User: How does a small protein grip a surface where exposed aromatic and aliphatic side chains lie among charged ones? The target is Tai4, a type VI secretion system amidase immunity protein from Burkholderiales, and the binder is a 68-residue minibinder.

Target sequence: MRKIGIAVICATFVTSAYADGRPSQSAENTHPLQRFSQRTLLKNWALSACLARIATSPADRADARATAGAYFEFGKQPIESYDAIRTLIGKFVARKYGSKPEIGETPTELNTMKCIDLFYSKELDQLVRKQPRVN

Starting binder: GKTLILRFRLSGKPEIIEYEIKSGDYEKDIIEFAKIMKKELSEDDYRYFLIALEHATDIDQDEIKKKV

Structure prediction before any mutation:
Amino acid sequence: MRKIGIAVICATFVTSAYADGRPSQSAENTHPLQRFSQRTLLKNWALSACLARIATSPADRADARATAGAYFEFGKQPIESYDAIRTLIGKFVARKYGSKPEIGETPTELNTMKCIDLFYSKELDQLVRKQPRVN
Amino acid sequence: GKTLILRFRLSGKPEIIEYEIKSGDYEKDIIEFAKIMKKELSEDDYRYFLIALEHATDIDQDEIKKKV
Repeated sequence: MRKIGIAVICATFVTSAYADGRPSQSAENTHPLQRFSQRTLLKNWALSACLARIATSPADRADARATAGAYFEFGKQPIESYDAIRTLIGKFVARKYGSKPEIGETPTELNTMKCIDLFYSKELDQLVRKQPRVN
Repeated sequence: GKTLILRFRLSGKPEIIEYEIKSGDYEKDIIEFAKIMKKELSEDDYRYFLIALEHATDIDQDEIKKKV
């Protein structure tokens, strides 16, 4: 058992919330996330993390980050998988999708499309397929 | 202050770990918490912790690393 020293002292004891023996009565346990494969959870995490990266409002960023957190919580992937996907997200977000605007037209970069392209990309599929079959 | 709840699973372990942080100075307390966790957790567990912390806050992992 790992001891969480000073951090436990700084927070209200939520050790009872660590209790694995309690079936969770939170929305998590009634949520279909328990039925997702590990590969689906990882792809959905990648999409959510990408959406957080492109968000321009604090509310949208917080929602995307919380969504990523939900998919991360049930993940059992090696840490290297998340790091590699973070790098891949950066590559997709750095792409230029904007068209040349006409006079008076506001440029649109299509950042959401970058994340959709990441989700369906061969690069992400290859990263996800390298994972052990833990499902 | 603001209450922050972190939930994540450490590599190779079945249990979900939950931390609760009550803070009067949100960013400063988060950085101090991360310093403690860096000392207490293995390198891999700390990397998982940083991801969970980024999901729960509006502070980027890279900014935390610079100050820790």

Expert: It has to cover the nonpolar groups while finding partners for any polar ones it buries. All structures and binding changes here are a model's predictions, not observations.

At the start, the binder's second helix lays Tyr48, Ile51 and His55 against the target's Phe72. Around them, binder Arg47 pairs with target Glu80 and Asp83, binder Glu54 with target Arg86, and binder Asp58 and Asp60 with target Arg65.

User: Is this binder improved by glutamate 20 to leucine, lysine 22 to leucine and arginine 47 to tyrosine?

Expert: It appears not; predicted binding worsens. Tyr47 still rests against the target's Ile79 but cannot keep arginine's salt bridges to Glu80 and Asp83. The leucines only graze the target. Lost charge pairing is a plausible cause, though the mutations are not separated. The starting design remains the current lead.

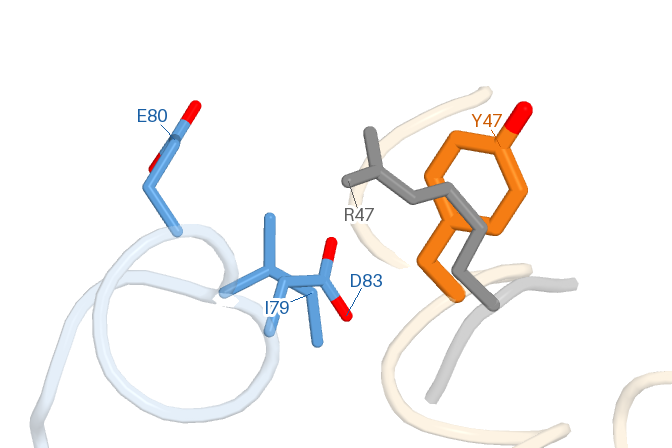
Arginine 47 to tyrosine near target Ile79, Glu80 and Asp83, with the old side chain gray, the new one orange and target residues blue. Here and below, any dashes link polar atoms that lie close in one sampled model; the text counts only contacts that most of the models share.

User: Is the glutamate 54 to isoleucine variant a stronger binder?

Expert: No, it is predicted to be much weaker, with no reliable bound arrangement. Isoleucine cannot form this helix position's salt bridge to target Arg86, which may explain the loss.

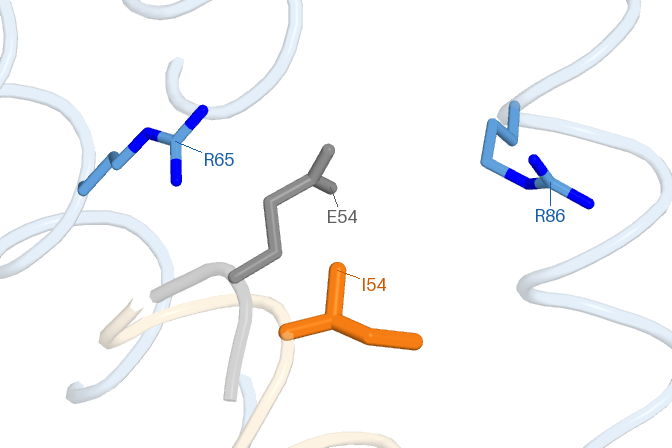
Glutamate 54 to isoleucine, with target Arg65 and Arg86.

User: With glutamate 20 to arginine, isoleucine 36 to valine and glutamate 54 to arginine, is binding tightened or loosened?

Expert: Greatly loosened, by the look of the prediction. Arg54 puts positive charge against target Arg86, where there was attraction. Binder Arg20 brushes target Ala17 and binder Val36 meets target Tyr18, while the binder's Asp60 loses its salt bridge. Blame is uncertain, but both replacements at 54 fit a preference for an acid.

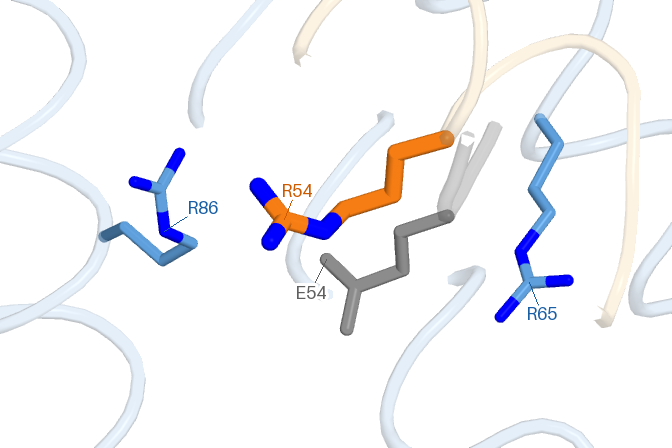
Glutamate 54 to arginine, with target Arg65 and Arg86.

User: Can you tell me whether histidine 55 to threonine damages the interface?

Expert: Yes, predicted binding suffers badly, and no dependable placement emerges. His55 hydrogen-bonds to the target's Trp45 and covers its Ala68, Gly69 and Phe72. Threonine is polar too, but probably too short to do the same.

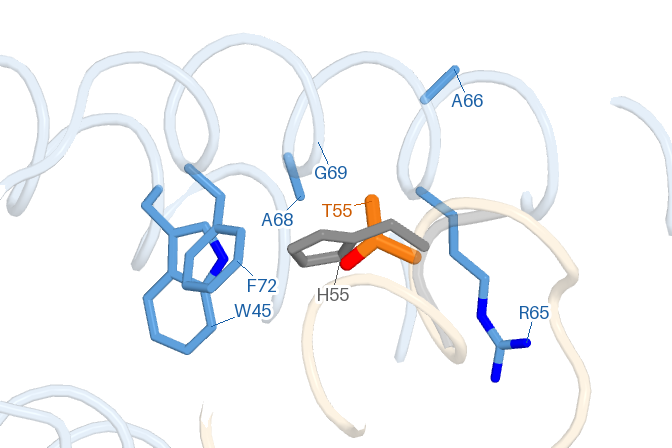
Histidine 55 to threonine, overlaid on the earlier design's pose, with target Trp45, Ala68, Gly69 and Phe72.

User: What's the binding verdict on tyrosine 48 to arginine?

Expert: Favorable: stronger predicted binding. Tyr48 contacts the target's Phe72, Ile79 and Tyr82 and hydrogen-bonds to the backbone of Gln77 and Ile79. Arginine keeps the Phe72 and Ile79 contacts and bonds to the backbone of Gly75 and Gln77, as the binder resettles. Its long stem and hydrogen-donating tip seem suited to a nonpolar patch bordered by a loop. This becomes the current lead.

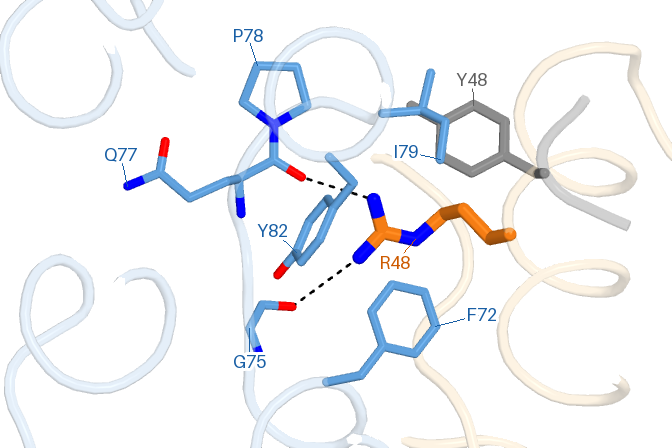
Tyrosine 48 to arginine, with target Phe72, Gly75, Gln77, Ile79 and Tyr82.

User: Is this binder improved by histidine 55 to glutamine?

Expert: It appears so, in the prediction. Gln55 keeps the hydrogen bond to target Trp45 and the contacts with Ala68, Gly69 and Phe72, though it no longer lies against the tryptophan ring. Unlike threonine, it plausibly has histidine's reach. The contacts don't show why it does better than histidine. The current lead now carries Arg48 and Gln55.

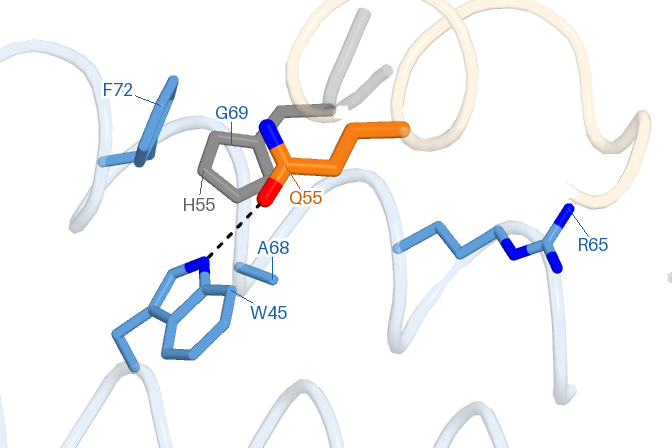
Histidine 55 to glutamine, with target Trp45, Ala68, Gly69 and Phe72.

User: Is the variant with aspartate 29 to glutamate, isoleucine 36 to glutamate and isoleucine 59 to phenylalanine a stronger binder?

Expert: No, it is predicted to be far weaker. Binder positions 29 and 36 have no lasting target contact before or after, and loop position 59 only skims target Arg65 either way. The binder moves, but these contacts don't explain the drop.

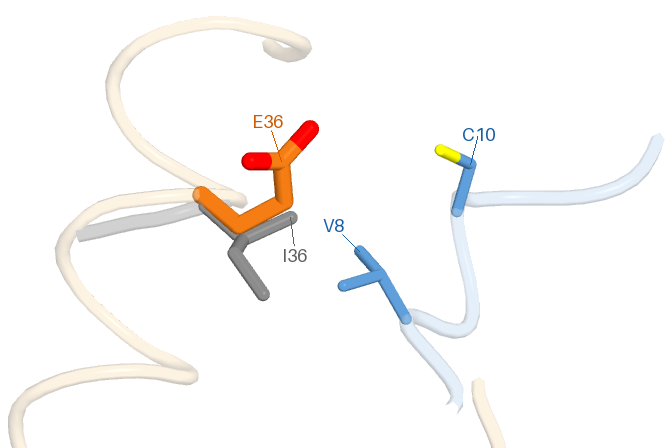
Isoleucine 36 to glutamate, with the old binder overlaid on the new pose, near target Val8 and Cys10.

User: With methionine 37 to valine, arginine 48 to lysine and isoleucine 51 to tryptophan, is binding tightened or loosened?

Expert: Sharply loosened, by the look of it, and the model cannot place the binder with confidence. Lysine has fewer hydrogen-bond donors for the target's loop, and tryptophan may crowd the space Ile51 occupies beside target Phe72. Binder Met37 has no regular target contact to lose. None of the mutations can be singled out.

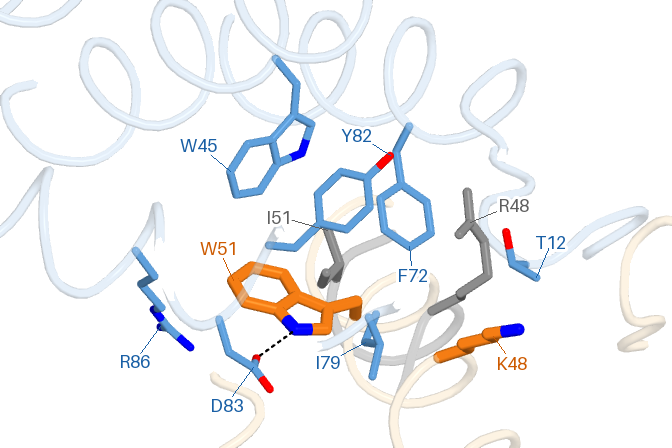
Isoleucine 51 to tryptophan and arginine 48 to lysine, with target Trp45, Phe72, Ile79 and Tyr82.

User: Would you be able to tell me whether arginine 48 to phenylalanine damages the interface?

Expert: Yes, predicted binding suffers. The binder docks differently, with Phe48 against target Phe72, Pro78, Ile79 and Tyr82, but the hydrogen bond to the target's Gln77 backbone is gone. With arginine outdoing both aromatics, polar bonding to that loop seems to matter more than extra nonpolar coverage. Arg48 stays.

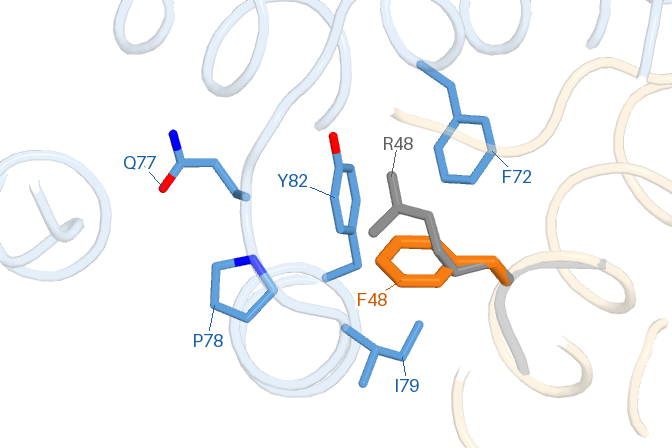
Arginine 48 to phenylalanine, with the old binder overlaid on the new pose, among target Phe72, Gln77, Pro78, Ile79 and Tyr82.

User: What's the binding verdict on aspartate 29 to glutamate alone?

Expert: Unfavorable: much weaker predicted binding. Neither residue, in the binder's first helix, holds a contact with the target, so the interface offers no direct explanation. This mutation could account for the earlier loss in the variant that included it.

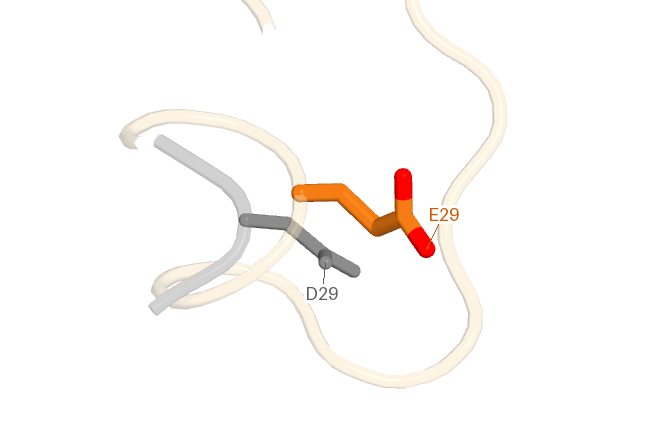
Aspartate 29 to glutamate, with no target residue close enough to be drawn.

User: Is this binder improved by aspartate 44 to threonine?

Expert: It appears not; predicted binding worsens greatly. Asp44 sits near the like charge of target Glu80, so removing it might look helpful. But it also leans on target Ile79, which threonine hardly reaches, and the binder adopts another orientation. Aspartate may help position the second helix.

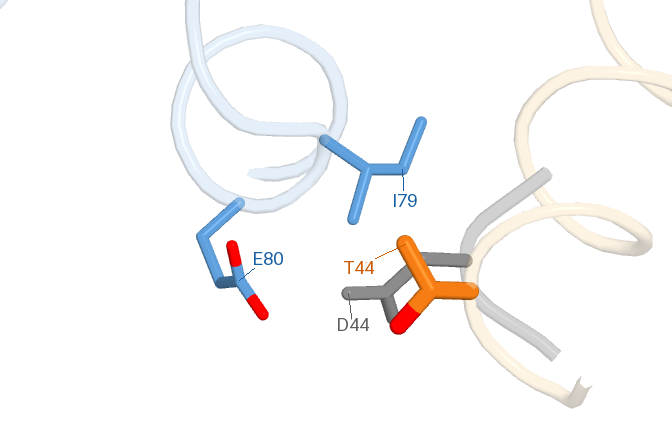
Aspartate 44 to threonine, with target Ile79 and Glu80.

User: Is the variant with phenylalanine 8 to leucine, isoleucine 36 to glutamate and isoleucine 51 to leucine a stronger binder?

Expert: Yes, it is predicted to be stronger. Where Ile51 meets only the target's Phe72, Leu51 also reaches Trp45 and Tyr82, suggesting that its branching fits this aromatic cluster better. Leu8, on the binder's first strand, mostly withdraws from target Phe72, and binder Glu36 brushes the target's N-terminal residues. Leu51 is an appealing explanation, but it is not isolated. All three mutations enter the current lead.

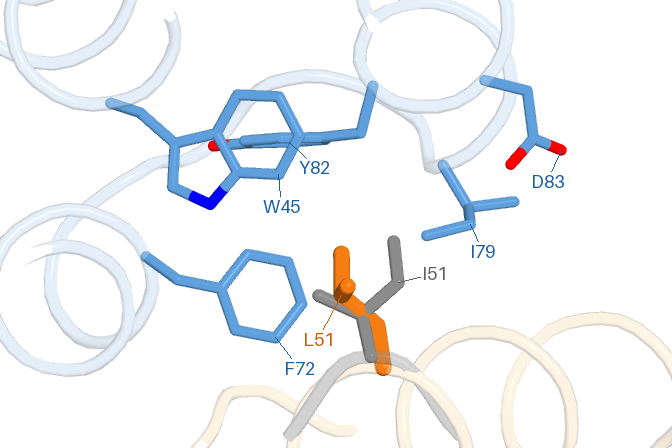
Isoleucine 51 to leucine, with target Trp45, Phe72 and Tyr82.

User: With glutamate 20 to methionine, alanine 52 to proline and aspartate 58 to glutamate, is binding tightened or loosened?

Expert: Severely loosened, by the look of the prediction, with no trustworthy bound structure. Proline at 52 could disrupt the binder's main contact helix, and lengthening Asp58 could upset its salt bridges to target Arg61 and Arg65. Binder Glu20 only grazes target Arg2 beforehand. Their shares of the loss are unknown.

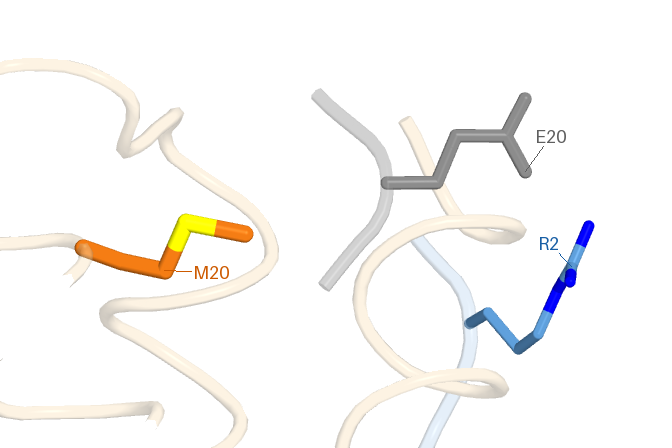
Glutamate 20 to methionine, overlaid on the earlier design's pose, near target Arg2.

User: Can you tell me whether glutamate 18 to valine damages the interface?

Expert: No, binding is predicted to hold. This position on the binder's second strand trades a faint contact with target Ile4 for faint ones with Cys10 and Ala11, so little seems to be at stake. The current lead keeps Glu18.

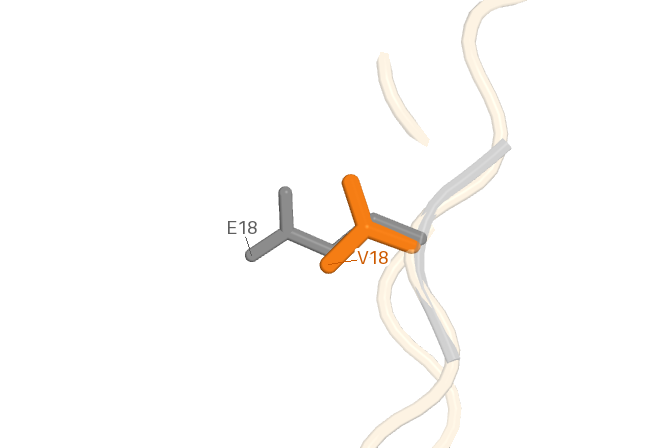
Glutamate 18 to valine, with the old binder overlaid on the new pose and no target residue close enough to be drawn.

User: What's the binding verdict on glutamine 61 to glutamate?

Expert: Indifferent: no real predicted change. In the binder's third helix, simple contact with target Arg86 becomes a salt bridge, while backbone hydrogen bonds to target Arg65 rearrange. An exposed ion pair may barely repay the cost of shedding water. Gln61 stays.

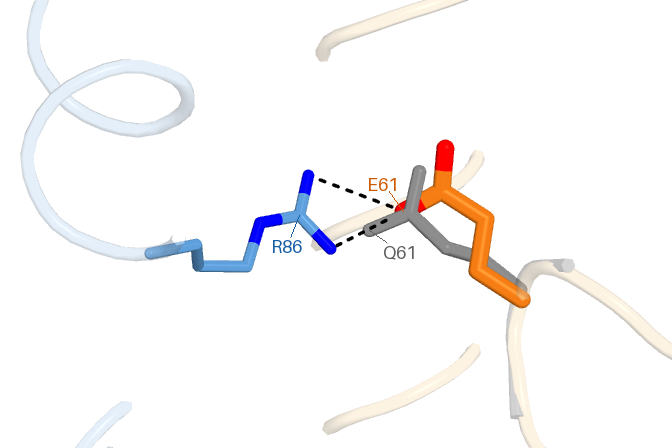
Glutamine 61 to glutamate, with target Arg86.

User: Is this binder improved by glutamate 18 to tyrosine?

Expert: It appears not; predicted binding is about the same. The ring merely skims target Ala11 in place of glutamate's light touch on Ile4. As with valine, the position seems too peripheral to matter much.

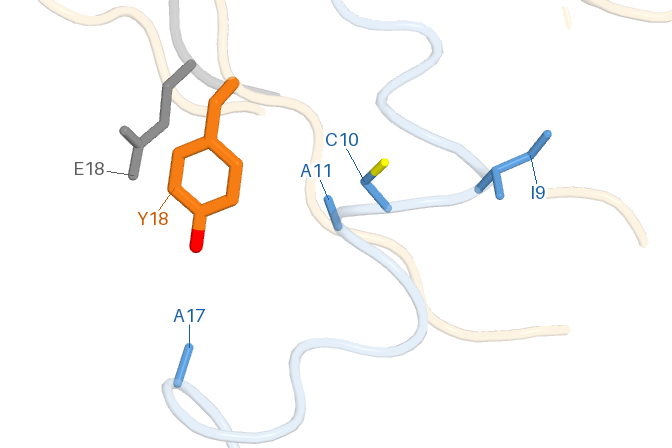
Glutamate 18 to tyrosine, with target Ile9, Cys10, Ala11 and Ala17.

User: Is the glutamate 40 to leucine variant a stronger binder?

Expert: No, it is predicted to bind about as well. Glu40, in the binder's first helix, rests on target Ile6, whereas leucine finds no stable partner. Binder Tyr19 also lets go of target Ile4, suggesting that these N-terminal contacts contribute little. The current lead is unchanged.

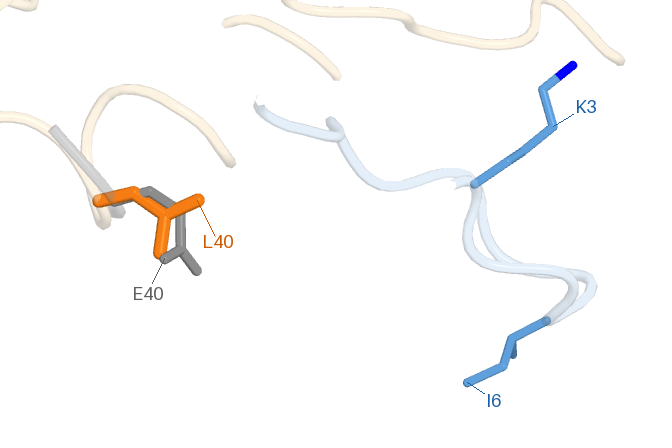
Glutamate 40 to leucine, with target Lys3 and Ile6.

User: Which design comes out best overall?

Expert: The current lead, with Leu8, Glu36, Arg48, Leu51 and Gln55. It is predicted to bind far better than the start, and its interface is modelled with confidence.

Final binder: GKTLILRLRLSGKPEIIEYEIKSGDYEKDIIEFAKEMKKELSEDDYRRFLLALEQATDIDQDEIKKKV

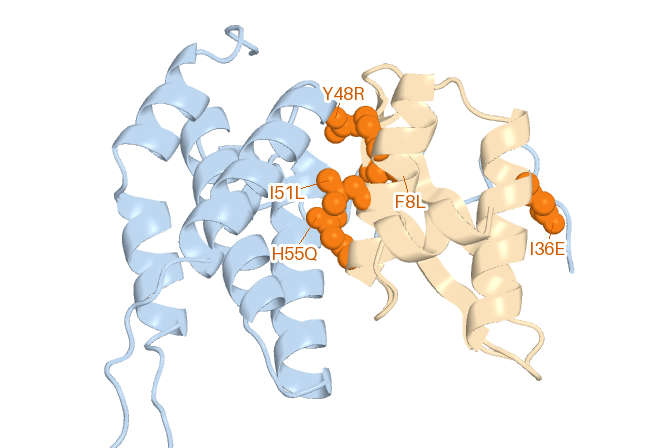
The whole final complex, with the target pale blue, the binder pale orange and side chains that differ from the start as orange spheres.

User: What does this target want from a binder?

Expert: The predictions favor a helix laid across the target's Phe72. Binder position 48 does best with arginine, covering target Phe72 and Ile79 while bonding to the loop backbone. Position 55 suits a polar side chain long enough to reach target Trp45, preferably glutamine. Position 51 appears to suit leucine among the target's aromatics, though that evidence comes from combined mutations.

Around this center, the favored design keeps Arg47 facing the target's Glu80 and Asp83, and Asp58, Asp60 and Asp62 facing its arginines. Glu54 is worth retaining too, although its final contact is a backbone hydrogen bond to target Arg65.

The predictions discourage phenylalanine at binder position 48, threonine at 44 or 55, isoleucine at 54 and, for unclear reasons, glutamate at 29. Tyrosine at 47, tryptophan at 51, proline at 52 and arginine at 54 are suspect, but appear only alongside other mutations. The changes tried at 18, 40 and 61 make little predicted difference.